Mutating a nanobody against a FeoA domain protein

The target was a bacterial FeoA domain protein.

Target sequence: MPLNLADINTDYTIQKICGNEDDRHHLETLGFIEGATIRIVSVLFGSYIVRIKESKIGINQAFAKMIIVQT

Starting nanobody, numbered sequentially along the chain: QVQLAESGGGLVQAGGSLRLSCAASGRTSSLYVMGWFRQAPGKERDFVAGINLSDGDTYYADSVKGRFTITRDNYKNTLYLQMDSLKPEDTAVYYCKGVRYLPGGSGVRPVWGQGTLVTVSS

All binding outcomes here are predictions drawn from modeled target-binder complexes, and neither they nor the structures were measured.

Round 1 tried Y59F/V108N, which was predicted to be harmful. In the starting binder, Tyr59 of CDR2 lay against the target's Pro2 and Ile68 and hydrogen-bonded to the backbone of its Lys65, while Val108 of CDR3 rested on target Val43. The variant could not be placed reliably. A polar Asn may suit that greasy Val43 contact poorly, but this round could not separate the two mutations.

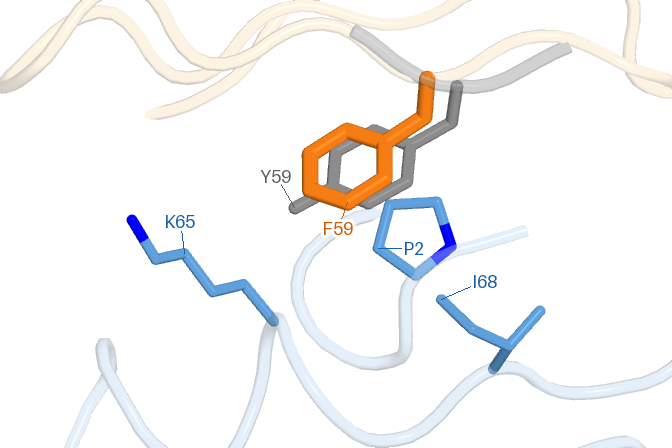
Y59F beside target Pro2, Lys65 and Ile68, with the old side chain gray, the new one orange and the target's residues blue. Throughout, dashed lines are the polar contacts of just the one model drawn; the discussion ignores those that don't recur across predictions.

Round 2 tried G50V/N52D/S106Y, and computed binding went up. In CDR2, Gly50 had only grazed target Leu5, whereas Val50 sat against both Pro2 and Leu5. Asp52 exchanged the Asn's hydrogen bond to target Asn4 for packing and a salt bridge with target Lys65. In CDR3, Ser106 had skimmed target Val43 and Leu44, while Tyr106 lay against Leu44 and Phe45.

Elsewhere, binder Lys97 gained packing with target Leu5, the binder's own Lys65 was no longer near the like-charged target Lys16, and binder Tyr101 lost its hydrogen bond to target Gln61. Better hydrophobic coverage and charge pairing probably both contributed, though no mutation was isolated. This became the parent sequence, the best so far and the base for further changes.

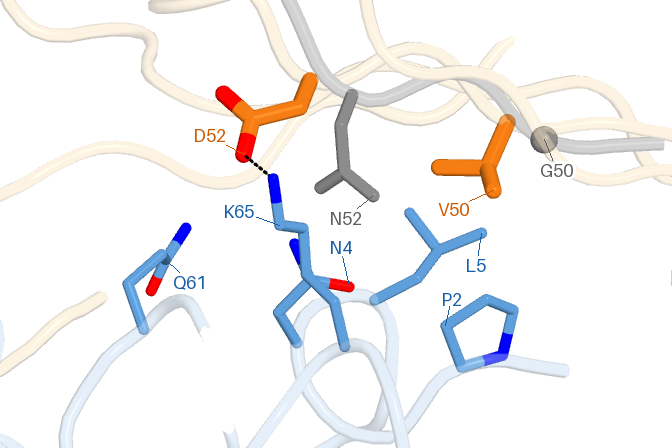
N52D and G50V with target Pro2, Asn4, Leu5, Gln61 and Lys65.

In round 3, Y101I/G105D was predicted to be very damaging. Both CDR3 residues had made only light contact, Tyr101 with target Val43 and Gly46, and Gly105 with the target's Val43 to Phe45 stretch. No dependable complex emerged. Those faint contacts explained little, although Asp would bring a charge to a nonpolar surface and restrict a flexible loop.

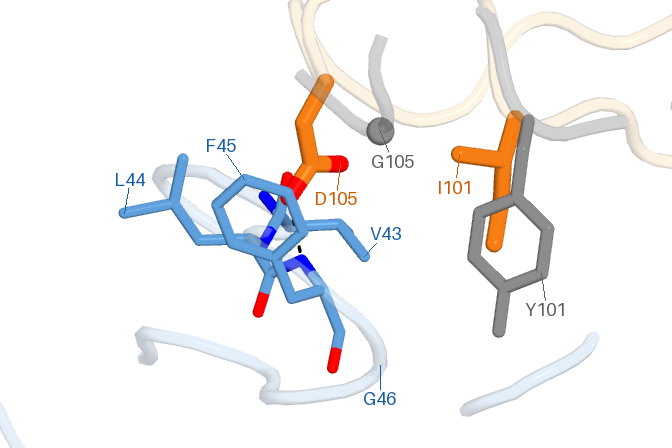
G105D and Y101I near target Val43, Leu44, Phe45 and Gly46.

With Y59W/Y106F in round 4, computed binding went down sharply. Binder Tyr59 had been covering target Pro2 and Ile68 and now hydrogen-bonded to Lys16, while binder Tyr106 covered target Leu44 and Phe45. The variant's placement was uncertain. Since Phe keeps the ring at 106, the bulkier Trp59 seemed the likelier problem, but neither was tested alone.

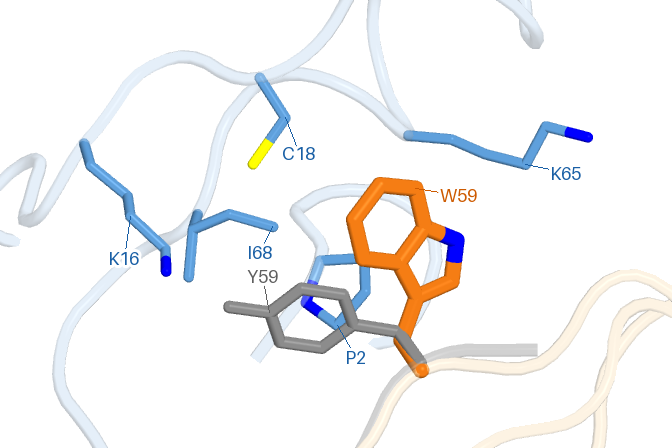
Y59W among target Pro2, Lys16, Cys18, Lys65 and Ile68.

Round 5 made the single CDR3 mutation K97L, which was predicted to be highly harmful. Binder Lys97 had packed against target Leu5, hydrogen-bonded to its backbone and formed a salt bridge with target Asp7. With Leu, the model found no convincing arrangement. Leu can supply hydrophobic contact but has no charged amino group, so the polar interactions were probably what mattered.

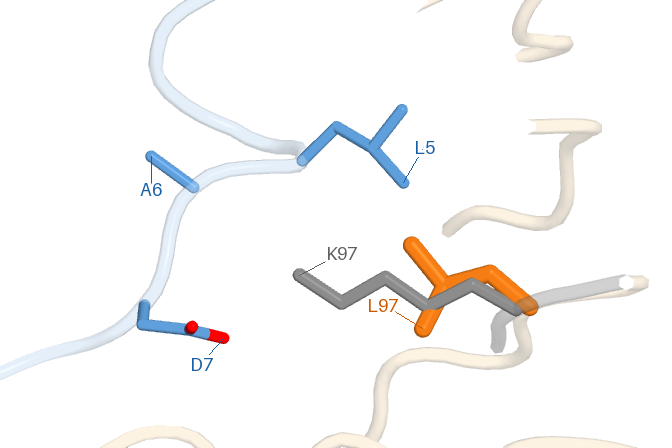
K97L, overlaid on the parent's pose, beside target Leu5, Ala6 and Asp7.

Round 6 made the CDR2 mutation D57S, and it was predicted to be helpful. Binder Asp57 had formed a salt bridge with target Lys65, and Ser57 hydrogen-bonded to the same residue. Binder Asp52 and Asp55 already paired with that lysine, so a small neutral partner may have eased crowding of negative charge while keeping a polar contact. Ser57 joined the parent sequence.

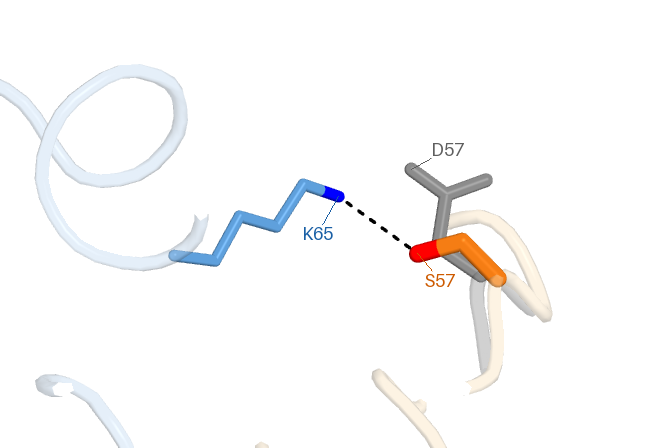
D57S next to target Lys65.

For Y101D/G105W in round 7, computed binding went down a long way. Binder Tyr101 had just brushed target Gly46 and Gln61, while the backbone of Gly105 hydrogen-bonded to that of target Phe45. The variant had no trustworthy pose. Close backbone pairing may depend on glycine's small size and flexibility, but position 101 had again changed alongside it and could have shared the blame.

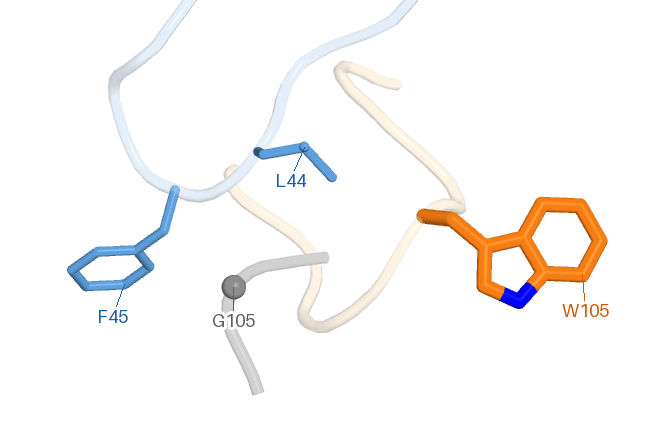
G105W, overlaid on the parent's pose, with target Leu44 and Phe45.

Round 8 brought Y101W/V108I, predicted to be advantageous. Where binder Tyr101 had made glancing contact, Trp101 settled against target Val43, Gly46 and Gln61. Ile108 kept the Val's contact with target Val43 and also reached Ile8, while binder Tyr32 lost its packing with target Gln61. Both larger side chains seemed to cover more of the largely nonpolar surface around Val43, and the pair was carried forward.

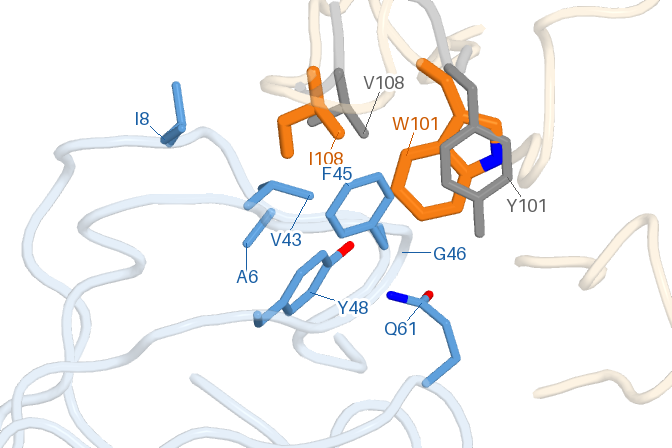
Y101W and V108I with target Ile8, Val43, Gly46, Gln61 and their neighbors.

Round 9 tested W101N, and computed binding went down. Unlike the Trp, Asn101 held no lasting contact with the target, leaving Val43, Gly46 and Gln61 without that partner. Binder Tyr32 returned to target Gln61, but Ile108 lost target Ile8. This suggested that the large ring both provided contact itself and helped position the rest of CDR3.

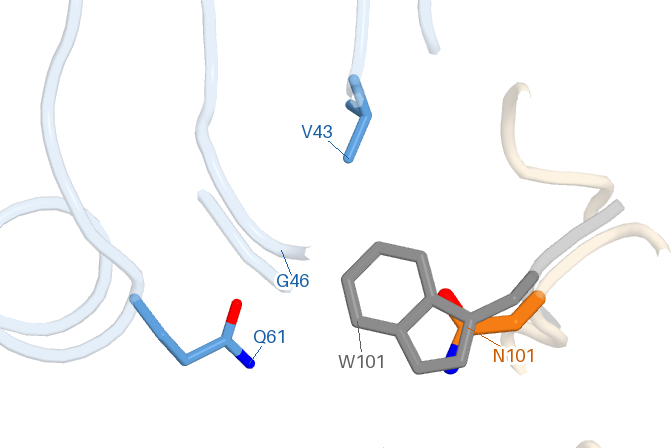
W101N near target Val43, Gly46 and Gln61.

In round 10, D52Y/D55W was predicted to be severely damaging. Both binder aspartates had formed salt bridges with target Lys65, and Asp52 had also packed against it. The model could not dock the variant with any certainty. Two bulky, uncharged rings removed CDR2's charge pairing with that lysine and may also have crowded the loop.

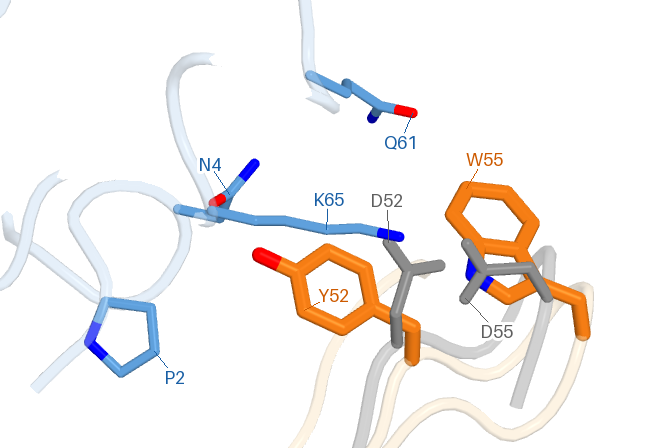
D52Y and D55W with target Pro2, Asn4, Gln61 and Lys65.

Computed binding went down steeply with Y59K/V99L in round 11. Binder Tyr59 had been touching target Pro2, Ile68 and Lys16, and Val99 in CDR3 had leaned on target Leu5. No reliable new contacts could be read. Lys59 would replace a flat ring with a positive charge near target Lys16 and Lys65, while the longer Leu99 might overfill the space beside Leu5. Either could have been responsible.

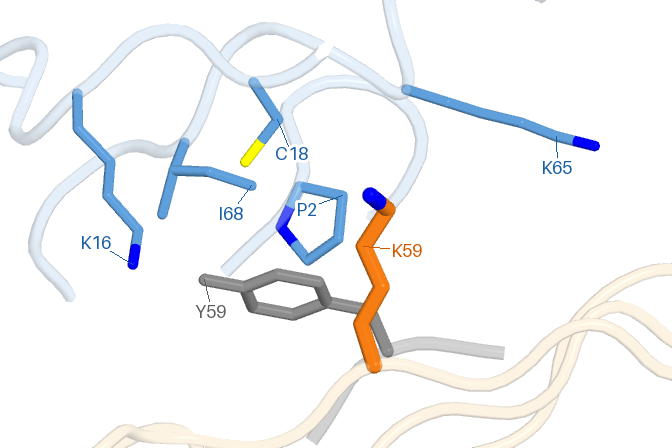
Y59K among target Pro2, Lys16, Cys18, Lys65 and Ile68.

Round 12 combined Y32T/V50E/D52W, which was predicted to be very harmful. In the parent sequence, Tyr32 of CDR1 hydrogen-bonded to target Tyr48, Val50 covered target Pro2 and Leu5, and Asp52 paired with target Lys65. The complex became uncertain. Thr was probably too short to reach Tyr48, Glu put a charge on a hydrophobic patch and Trp could not form the salt bridge, so there were several plausible causes.

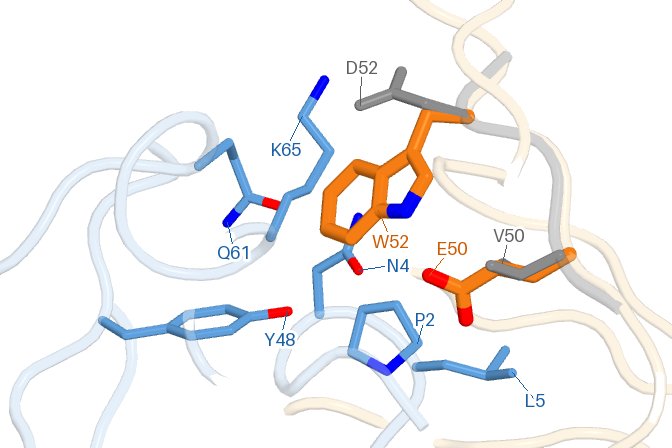
D52W and V50E, overlaid on the parent's pose, with target Pro2, Asn4, Leu5, Tyr48, Gln61 and Lys65.

Round 13 tried K97V, and computed binding went far down. Like Leu earlier, Val could reproduce neither the binder lysine's salt bridge to target Asp7 nor its hydrogen bond to the Leu5 backbone, and no credible pose resulted. Similar losses with two differently sized hydrophobic residues pointed to a need for the lysine's charged tip.

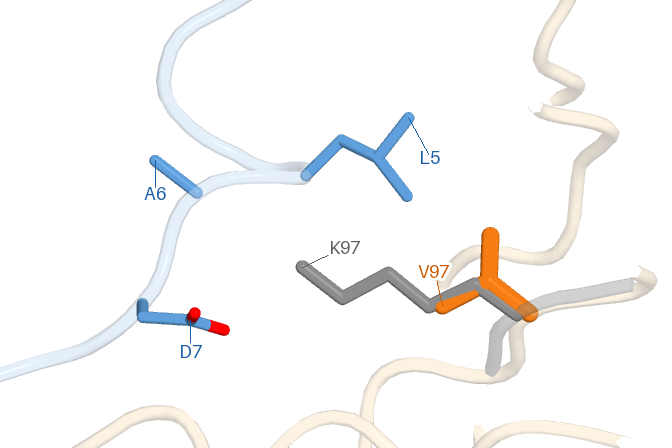
K97V, overlaid on the parent's pose, beside target Leu5, Ala6 and Asp7.

K97F/G107W, in round 14, was predicted to be strongly damaging. It removed the same binder Lys97 interactions with target Leu5 and Asp7, and put a large ring in CDR3 where Gly107 had lightly touched target Val43. The binding mode was left unresolved. Losing the lysine was probably enough, so little could be concluded about Trp107.

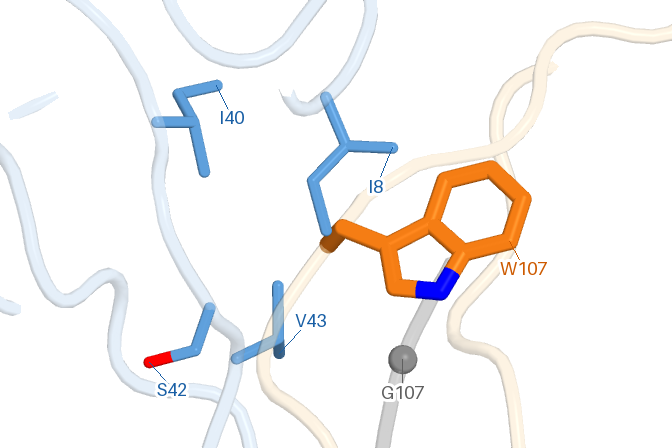
G107W, overlaid on the parent's pose, near target Ile8, Ile40, Ser42 and Val43.

Round 15 tried S57T/Y59T/W101I, and computed binding went down heavily. Binder Ser57 had hydrogen-bonded to target Lys65, Tyr59 had contacted target Pro2, Ile68 and Lys16, and Trp101 had covered target Val43, Gly46 and Gln61. The variant found no well-defined position. Thr57 kept a hydroxyl, so trading both aromatic rings for smaller branched side chains seemed the more likely cause.

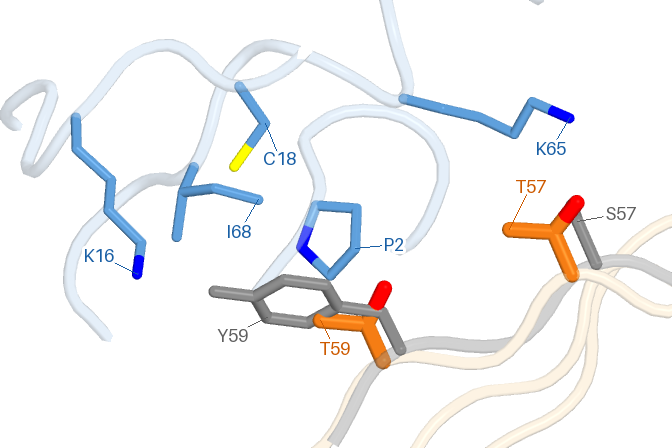
Y59T and S57T with target Pro2, Lys16, Cys18, Lys65 and Ile68.

In round 16, D55G was predicted to be harmful. Binder Asp55 had formed a salt bridge with target Lys65, and Gly55 kept no persistent target contact. Whereas Ser57 had preserved a hydrogen bond when it replaced an Asp, Gly offered the lysine nothing and may have loosened CDR2 as well.

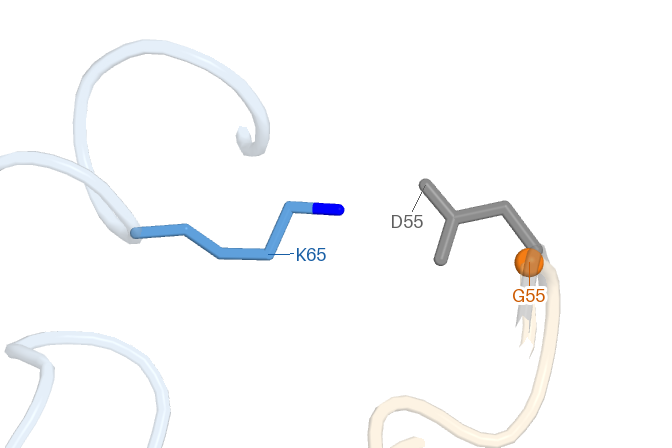
D55G next to target Lys65.

Round 17 paired Y59F/R100E, which was predicted to be helpful and was kept. Binder Phe59 stayed against target Pro2 and Ile68 but gave up the Tyr's hydrogen bond to Lys16. At position 100 in CDR3, neither Arg nor Glu made steady target contact, so the contacts did not explain the gain. The ring at 59 evidently mattered more than its hydroxyl. That cast suspicion on V108N in round 1, although the surrounding sequence had since changed.

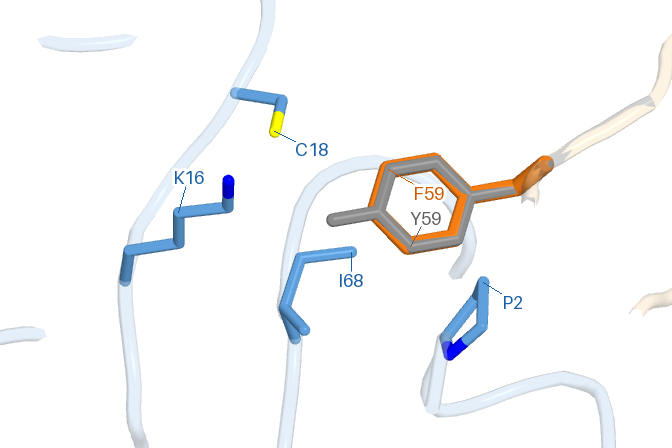
Y59F among target Pro2, Lys16, Cys18 and Ile68.

The best design overall was this round 17 variant, carrying G50V/N52D/D57S/Y59F/R100E/Y101W/S106Y/V108I. Its computed binding was far above that of the starting nanobody, and its interface was modeled with confidence.

Final sequence: QVQLAESGGGLVQAGGSLRLSCAASGRTSSLYVMGWFRQAPGKERDFVAVIDLSDGSTFYADSVKGRFTITRDNYKNTLYLQMDSLKPEDTAVYYCKGVEWLPGGYGIRPVWGQGTLVTVSS

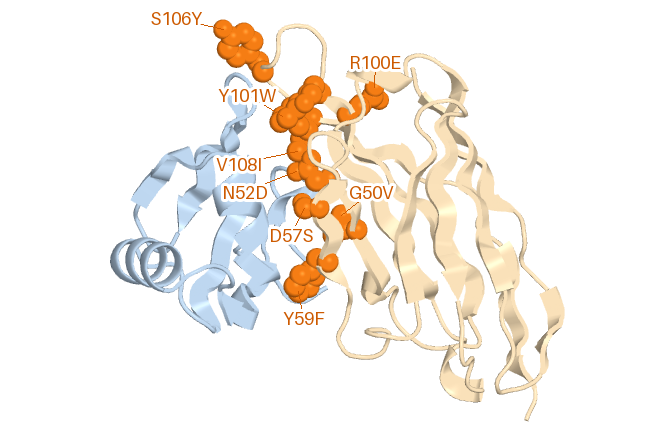
The whole final complex, with the target pale blue, the binder pale orange and the side chains that differ from the start as orange spheres.

Taken together, the predictions favored hydrophobic cover over the target's Met1, Pro2 and Leu5. Binder Val33, Val50 and Val99 supplied it along with framework Phe37 and Phe47, though positions 33, 37 and 47 were never varied. Beside them, position 59 did best with a Phe or Tyr ring against target Pro2 and Ile68. Around target Ile8 and Val43 to Gly46, the favored CDR3 had Trp101, Tyr106 and Ile108, with Gly105 pairing backbone to backbone with Phe45.

For polar contacts, the predictions favored binder Lys97 facing target Asp7 and the Leu5 backbone, and Asp52, Asp55 and a neutral Ser57 around target Lys65. Binder Tyr32 also kept its hydrogen bond to target Tyr48.

The clearest things to avoid, each predicted to weaken binding by itself, were a hydrophobic residue at 97, a small polar Asn at 101 and Gly at 55. With less certainty, because these changes came only in combinations, the predictions also disfavored bulky rings at 52 and 55, charge at 50, Trp, Lys or Thr at 59, replacing Gly105, and a polar residue at 108.